Our target is a CarD-like/TRCF domain-containing protein from Lachnospiraceae, and the sequence we use may be just one domain of it.

Here is the target: MFQKKQYIYSETQGVCRVDNIVTLKTKKRAPVQYYVLQSVFEPQQVSYIPVSGHKVELRELFSTEEAKRLDKSELAKKDYKIQDAVDFVLNREKGKDGTSN

And here is the starting design, an 80-residue minibinder: MSPLERVLMKVIKAARNGDGEGMEETFREAKKNFNIDQELVLEIMLDVLEDKMKKGELPYELYMILKDYFEKKLKKYIKQ

Co-folded model of the target and the binder:
Amino acid sequence: MFQKKQYIYSETQGVCRVDNIVTLKTKKRAPVQYYVLQSVFEPQQVSYIPVSGHKVELRELFSTEEAKRLDKSELAKKDYKIQDAVDFVLNREKGKDGTSN
Amino acid sequence: MSPLERVLMKVIKAARNGDGEGMEETFREAKKNFNIDQELVLEIMLDVLEDKMKKGELPYELYMILKDYFEKKLKKYIKQ
């Protein structure tokens, strides 16, 4: 179970922060816990994802080692969300002036 | 204030001003920006509206307008 303020990776939203874990209920529904995820690169994008039984794959953010392996890889070239997450983990600024390291 | 509460407050403000297009645009953008079960969202908004009306924070006439608006949207999601 992810924790508040933890950065994680969403297969649909890319790198997100767990802003909160909330319980939502209505007159018609039993209470369900949700992660409230805010996209790091699109802060206006907020997802309410059930803590259990969610359809969207959520995973721990890449380690530094994993990010270095994925950096500018074929996978990261095909999916911008992966390269964005790599840049975030490696603490890079968003710019077009990246040179080979 | 939660992101959902911010959306509801914007819809209420639009409704207070008689701005039906603003209500639709606010809801449309919320659907675009929030990844959440829409039926659940509409049920939550209806519950919050009722609570605000009971506490005297929302005039009854405005409550009825918003209730009708959200109930109509909810029926579209329940329709098979």
């Amino acid at each position: 179970m992810f924790q508040k303020k933890q950065y994680i990776y969403s297969e649909t939203q890319g790198v997100c922060r767990v802003d909160n874990i909330v319980t939502l209920k209505t007159k018609k529904r039993a209470p369900v816990q949700y992660y409230v995820l805010q996209s790091v690169f699109e802060p206006q994008q907020v997802s309410y994802i059930p803590v259990s039984g969610h359809k969207v794959e959520l995973r721990e953010l890449f380690s530094t080692e994993e990010a270095k392996r994925l950096d500018k890889s074929e996978l990261a070239k095909k999916d911008y969300k992966i390269q964005d997450a790599v840049d975030f983990v490696l603490n890079r600024e968003k710019g077009k002036d990246g040179t080979s390291n | 204030m939660s992101p959902l509460e911010r959306v509801l407050m914007k819809v209420i403000k639009a409704a207070r001003n008689g701005d039906g297009e603003g209500m639709e645009e606010t809801f449309r953008e919320a659907k675009k920006n929030f990844n959440i079960d829409q039926e659940l969202v509409l049920e939550i908004m209806l519950d919050v509206l009722e609570d605000k009306m009971k506490k005297g924070e929302l005039p009854y006439e405005l409550y009825m307008i918003l209730k009708d608006y959200f109930e109509k949207k909810l029926k579209k999601y329940i329709k098979q």

The site on the target is part strand, part loop. The strands contribute L24, Y34 and the run from V46 to I49, while the loops contribute Q44, Q45 and a basic stretch from K25 to R29. Every structure and binding effect we discuss is computed, not measured. We compare each mutant with the parent, meaning the best design so far, and all edits are to the binder.

## Mutant 1: N33→D + F34→Q

We begin with N33→D + F34→Q, which ranks lower than the starting design. These positions sit where the binder's helix 2 gives way to a loop. One edit adds a negative charge and the other trades an aromatic ring for an amide, but neither design can be placed reliably on the target, so contacts can't tell us why.

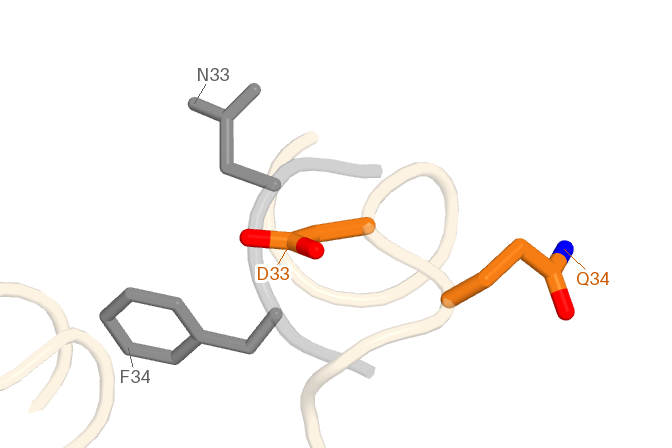
N33→D + F34→Q, with the old binder laid onto the new pose: old side chains are gray, new ones orange, and target residues, none close enough to draw here, blue. The close-ups each come from a single predicted structure, whose polar contacts are dashed; the text counts only contacts that most of the models share.

## Mutant 2: N35→G + L40→I

With N35→G + L40→I, predicted affinity decreases. Glycine makes the loop after helix 2 more flexible, and isoleucine, here in helix 3, generally suits a helix less well than leucine. Either might matter, but we still have no dependable complex to inspect.

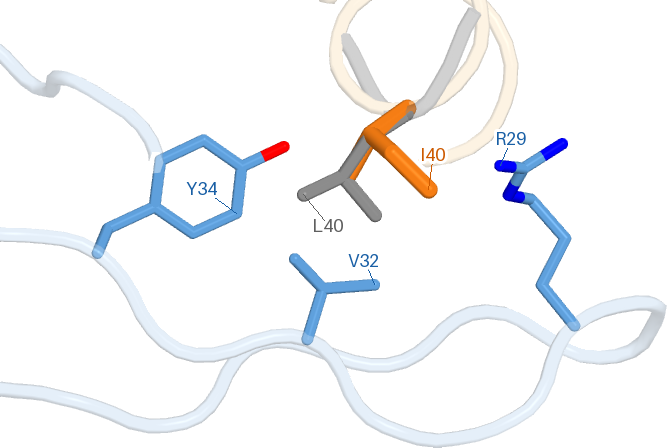
L40→I near target R29, V32 and Y34, with the old binder laid onto the new pose.

## Mutant 3: S2→L

S2→L leaves the ranking about where it was. A small polar side chain at the binder's N-terminus becomes a greasy one, and the binder's placement stays uncertain. The starting design remains our parent.

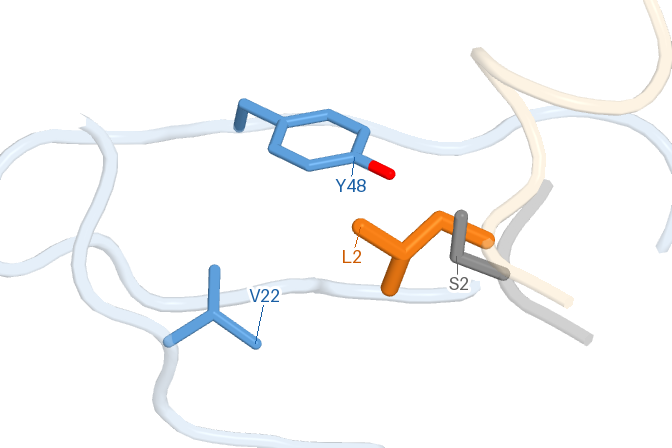
S2→L, shown with target V22 and Y48.

## Mutant 4: L4→F + V48→S

Now take L4→F + V48→S, a far better predicted binder. We get a well-defined complex, in which binder F4, in helix 1, rests against target L24 and Y48. An aromatic ring is a natural partner for that nonpolar surface. Binder S48, in helix 3, makes no consistent contact with the target, but the edits arrive together, so we can't give the ring all the credit. Both go into the new parent.

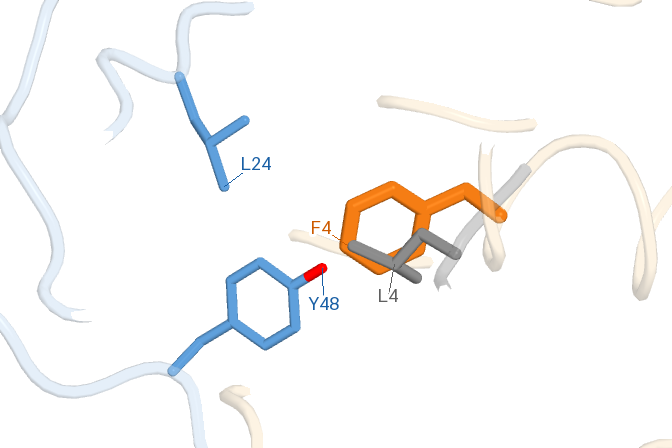
L4→F beside target L24 and Y48.

## Mutant 5: E39→K + E43→A

Predicted affinity decreases sharply with E39→K + E43→A. In the parent, both of these helix 3 glutamates form salt bridges with target R29, and E43 also lies against target T26 and hydrogen bonds to it. Reverse one charge and remove the other, and the complex is no longer well defined. Lost attraction to the basic loop is the likely cause, though we can't divide the blame.

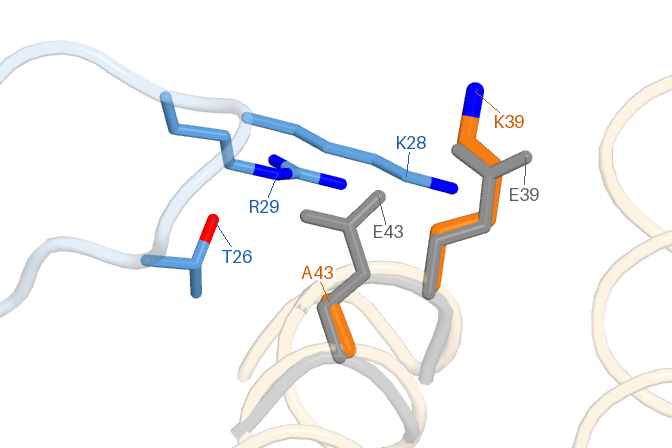
E39→K + E43→A near target T26, K28 and R29, with the mutant laid onto the parent's pose.

## Mutant 6: N33→L + E43→D

N33→L + E43→D ranks far lower, and its placement becomes unreliable. The parent's N33 hydrogen bonds to target V46 backbone to backbone, which leucine could in principle do too. Aspartate keeps the charge of binder E43 but is one carbon shorter, so it may fall short of target T26 and R29. That is an inference, since neither edit is tested alone.

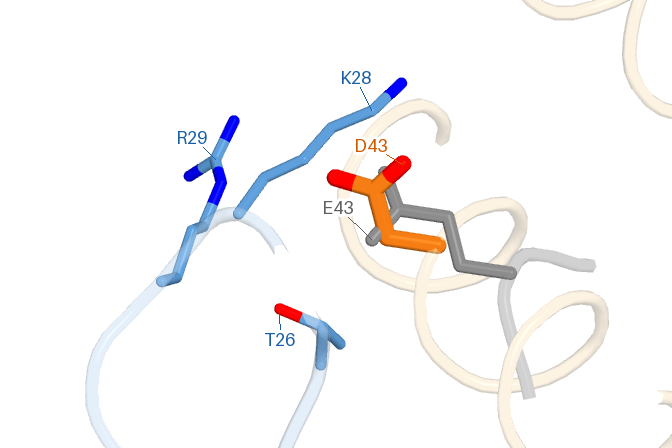
E43→D, shown with target T26, K28 and R29.

## Mutant 7: F4→L

F4→L is expected to hurt. Leucine still reaches target Y48 but loses target L24, and new contacts elsewhere, binder N33 with target Q44 and binder I44 with target L24, apparently don't compensate. So the parent keeps its ring. Notice, though, that this mutant is simply the start plus V48→S, and it has a defined interface. The serine seems to contribute indirectly.

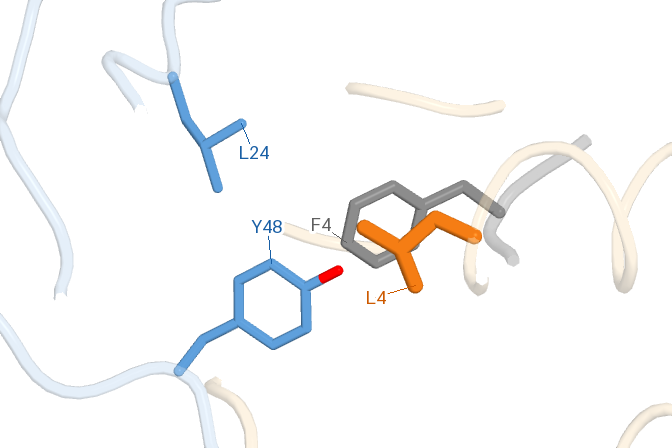
F4→L beside target L24 and Y48.

## Mutant 8: N33→Y

With N33→Y, predicted affinity is essentially unchanged, and the parent stays. The tyrosine adds a contact with target Q44, while the backbone hydrogen bond to target V46 survives. That suggests this position works mainly through its backbone, with some freedom in the side chain.

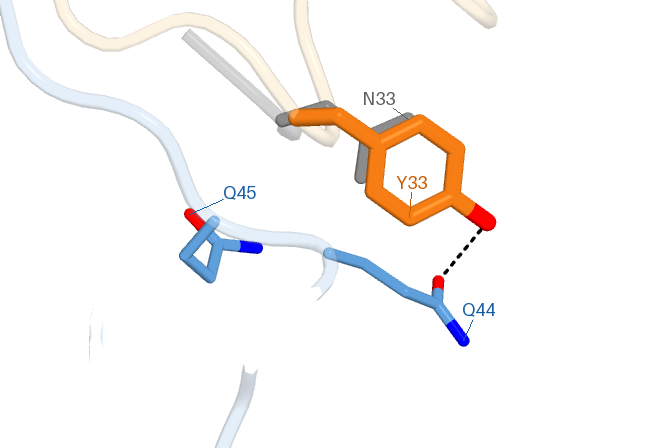
N33→Y next to target Q44 and Q45.

## Mutant 9: E43→L

E43→L makes a far poorer predicted binder, and this time position 43 changes alone. Leucine offers similar bulk, but it can neither hydrogen bond to target T26 nor pair with the charge of target R29. No convincing bound arrangement remains, so the carboxylate looks central to holding this loop.

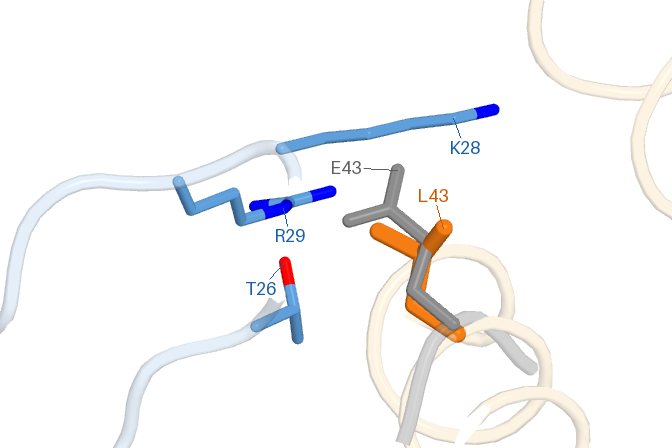
E43→L near target T26, K28 and R29, with the mutant laid onto the parent's pose.

## Mutant 10: F4→I + L74→F

The pair F4→I + L74→F ranks lower. Isoleucine keeps neither of the ring's contacts with target L24 and Y48, perhaps because it branches close to the backbone and reaches less far. Over in helix 4, binder L74 only grazes target K28, and phenylalanine makes no lasting contact. The loss at position 4 is the more visible one, but either edit could contribute.

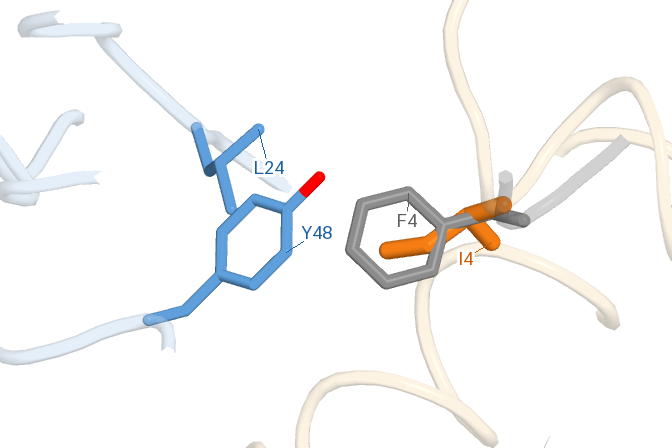
F4→I, shown with target L24 and Y48.

## Mutant 11: F34→I

With F34→I, predicted affinity increases. This binder loop residue switches partners: phenylalanine leans on target V46, whereas isoleucine meets target Y48. Next door, binder N35 gains a hydrogen bond to target Q45, although the salt bridge between binder E39 and target R29 drops out. Plausibly, a smaller hydrophobic side chain lets the loop sit better along the target strand. This becomes our parent.

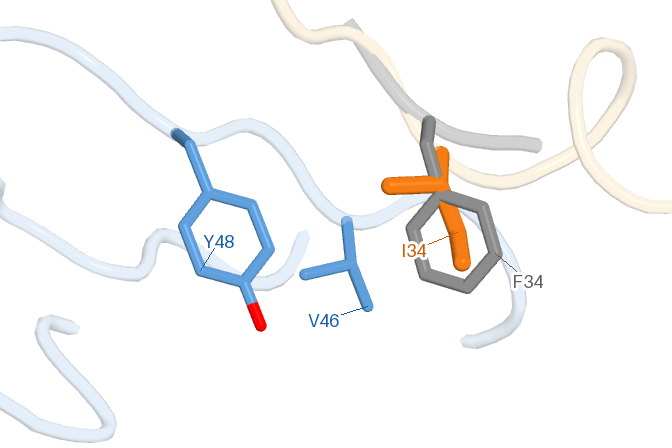
F34→I beside target V46 and Y48.

## Mutant 12: I36→K

I36→K is expected to hurt badly. The parent's I36, in that same loop, lies against the ring of target Y48. With lysine there, the binder has no clear seat on the target. The likely problem is that we have put a charge, which prefers water, into a nonpolar contact.

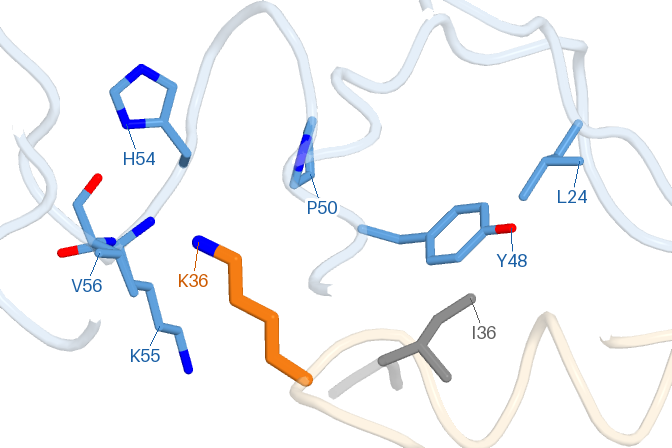
I36→K with nearby target residues including L24, Y48 and P50, the mutant laid onto the parent's pose.

## Mutant 13: N35→G + M45→F

N35→G + M45→F is a poorer predicted binder. Glycine preserves the backbone hydrogen bonds to target V46 and Y48, but gives up asparagine's hydrogen bonds to target Q45 and S47 and its close fit against S47. Binder K32 also loses its backbone hydrogen bond to target Q45. Binder position 45, in helix 3, has no regular target partner either way. The contacts point toward the glycine, though we can't exclude an effect of phenylalanine on the fold.

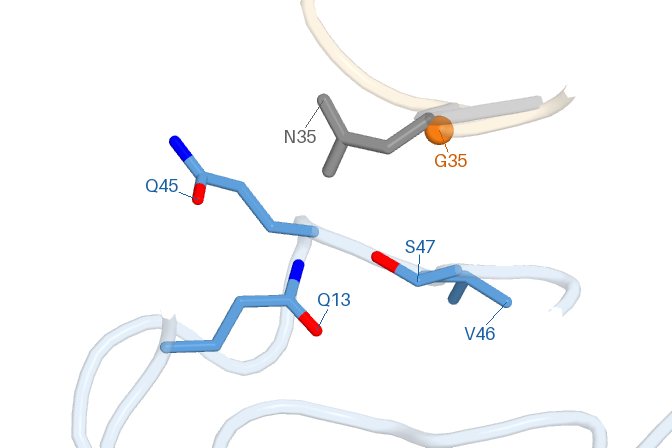
N35→G among target Q13, Q45, V46 and S47.

## Mutant 14: E43→R

E43→R ranks far lower. Where glutamate engages target T26 and R29, we now present a positive charge to an already positive loop. Repulsion is the natural reading, and the modelled complex loses its definition.

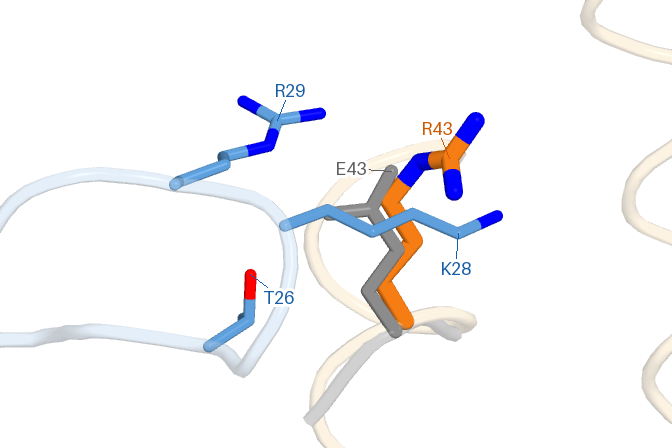
E43→R near target T26, K28 and R29, with the mutant laid onto the parent's pose.

## Mutant 15: L40→Y

Predicted affinity decreases steeply with L40→Y. The parent's leucine, on helix 3, nestles against target R29 and Y34. Tyrosine is longer and more rigid, with a polar tip, and this mutant can't be positioned with any certainty. The space probably doesn't accommodate so large a ring.

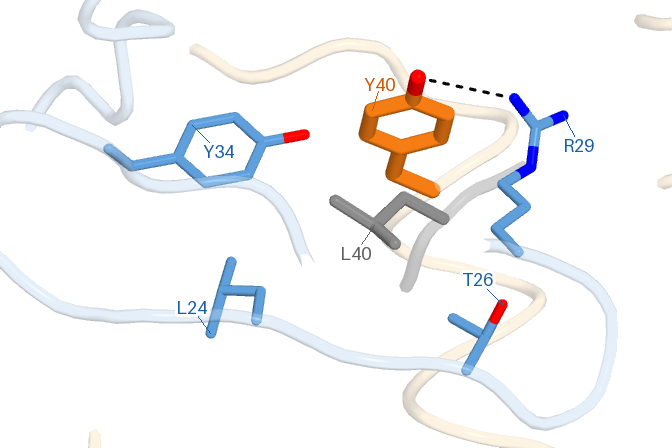
L40→Y, shown with target L24, T26, R29 and Y34.

## Mutant 16: F4→L + K76→E

F4→L + K76→E is expected to help, and both edits are carried forward. As before, leucine keeps target Y48 while binder I44 takes up target L24. Binder N35 loses its hydrogen bond to target Q45, and position 76, in helix 4, has no persistent target contact with either side chain.

Remember that F4→L alone ranks lower in the earlier parent. Perhaps having isoleucine at binder position 34 changes what position 4 needs, or perhaps a more negative binder suits this basic site. The contacts don't settle it.

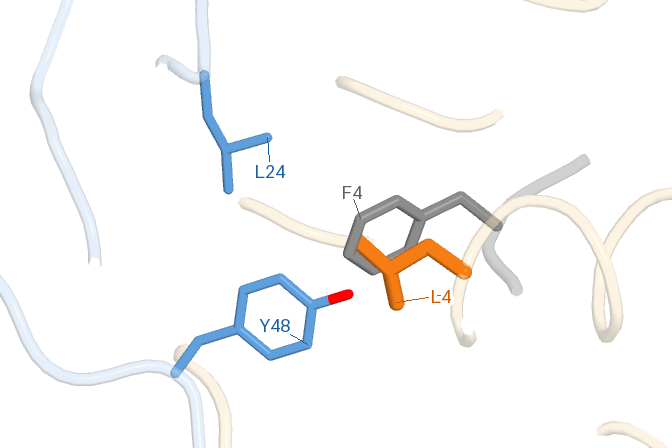
F4→L next to target L24 and Y48.

## Mutant 17: K32→S + E43→Y

K32→S + E43→Y gives a poorer predicted binder. Serine, in helix 2, keeps the backbone hydrogen bond to target Q45. Tyrosine lies against target T26 and R29, but the glutamate's hydrogen bond and salt bridge are gone. The complex does stay defined, unlike those of the other position 43 mutants, so the ring may be a partial substitute, although the parent and the companion edit differ too.

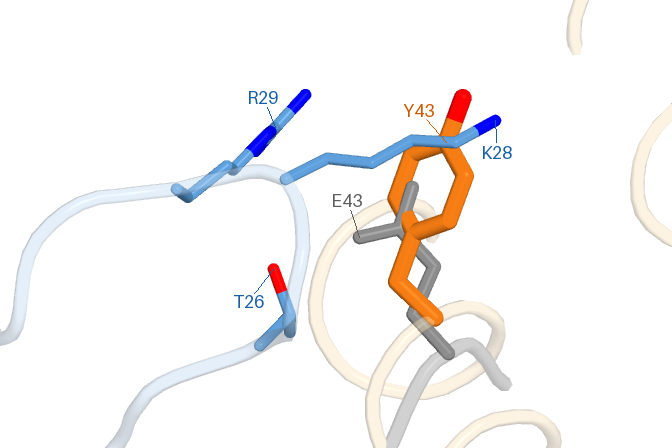
E43→Y beside target T26, K28 and R29.

## Mutant 18: Y69→F

Y69→F ranks higher, and we keep it. The edit removes a single hydroxyl in helix 4. Neither ring has a stable contact with the target, so the interface doesn't explain the gain. Better packing within the binder is one possibility.

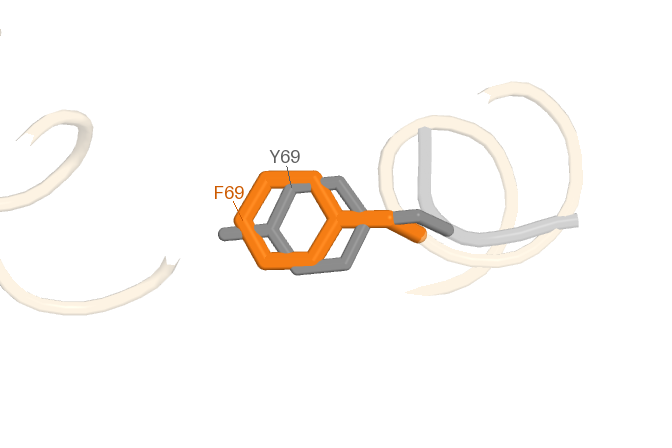
Y69→F, with no target residue close enough to draw.

## What this target wants

That mutant is our best overall, and it ranks far higher than the start. It carries F34→I + V48→S + Y69→F + K76→E, with position 4 back at leucine. Of the four changed residues, only I34 consistently touches the target in its confidently predicted interface.

Here is its sequence: MSPLERVLMKVIKAARNGDGEGMEETFREAKKNINIDQELVLEIMLDSLEDKMKKGELPYELYMILKDFFEKKLKEYIKQ

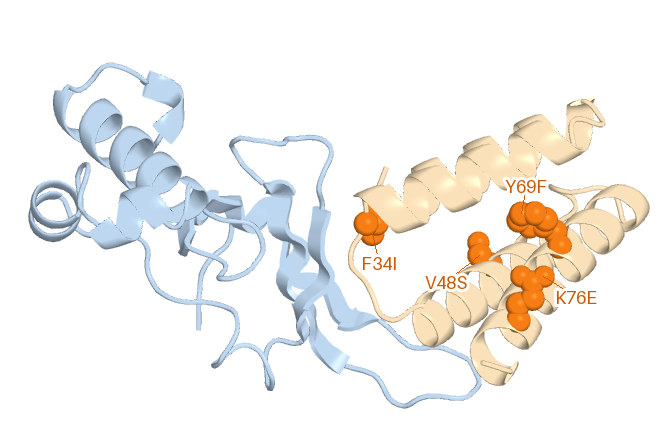
The whole final complex, with the target pale blue, the binder pale orange and the side chains that differ from the start as orange spheres.

So what do the predictions favor? First, a binder segment that runs along the target strand. Binder N33 and N35 make backbone hydrogen bonds to target V46, N35 does so to target Y48 as well, and binder K32 and N33 engage target Q45. Position 33 tolerates tyrosine, while position 35 seems best left as asparagine, since both mutants with glycine there rank lower.

Second, they favor hydrophobic cover for that strand and its neighbor. Binder L4, I34 and I36 gather around target Y48, binder P3 meets target V46, and binder I44 meets target L24. Isoleucine is preferred to phenylalanine at binder position 34, while the choice between leucine and phenylalanine at position 4 may depend on context. Binder position 40 is well served by leucine, against target R29 and Y34.

Third, they favor an acidic face on helix 3, turned toward the basic loop. The best-supported choice is glutamate at binder position 43, reaching target T26 and R29. Around it, binder E39 again pairs with target R29 in the final model, and binder D47 and E50 engage target K27. Binder K54 puts a like charge near that lysine, at a cost that is untested.

The predictions argue against replacing binder E43, putting a positive charge at position 36, or crowding position 40 with a large ring. With those positions respected, they also favor some edits that make no steady contact with the target, so the rest of the binder deserves attention too.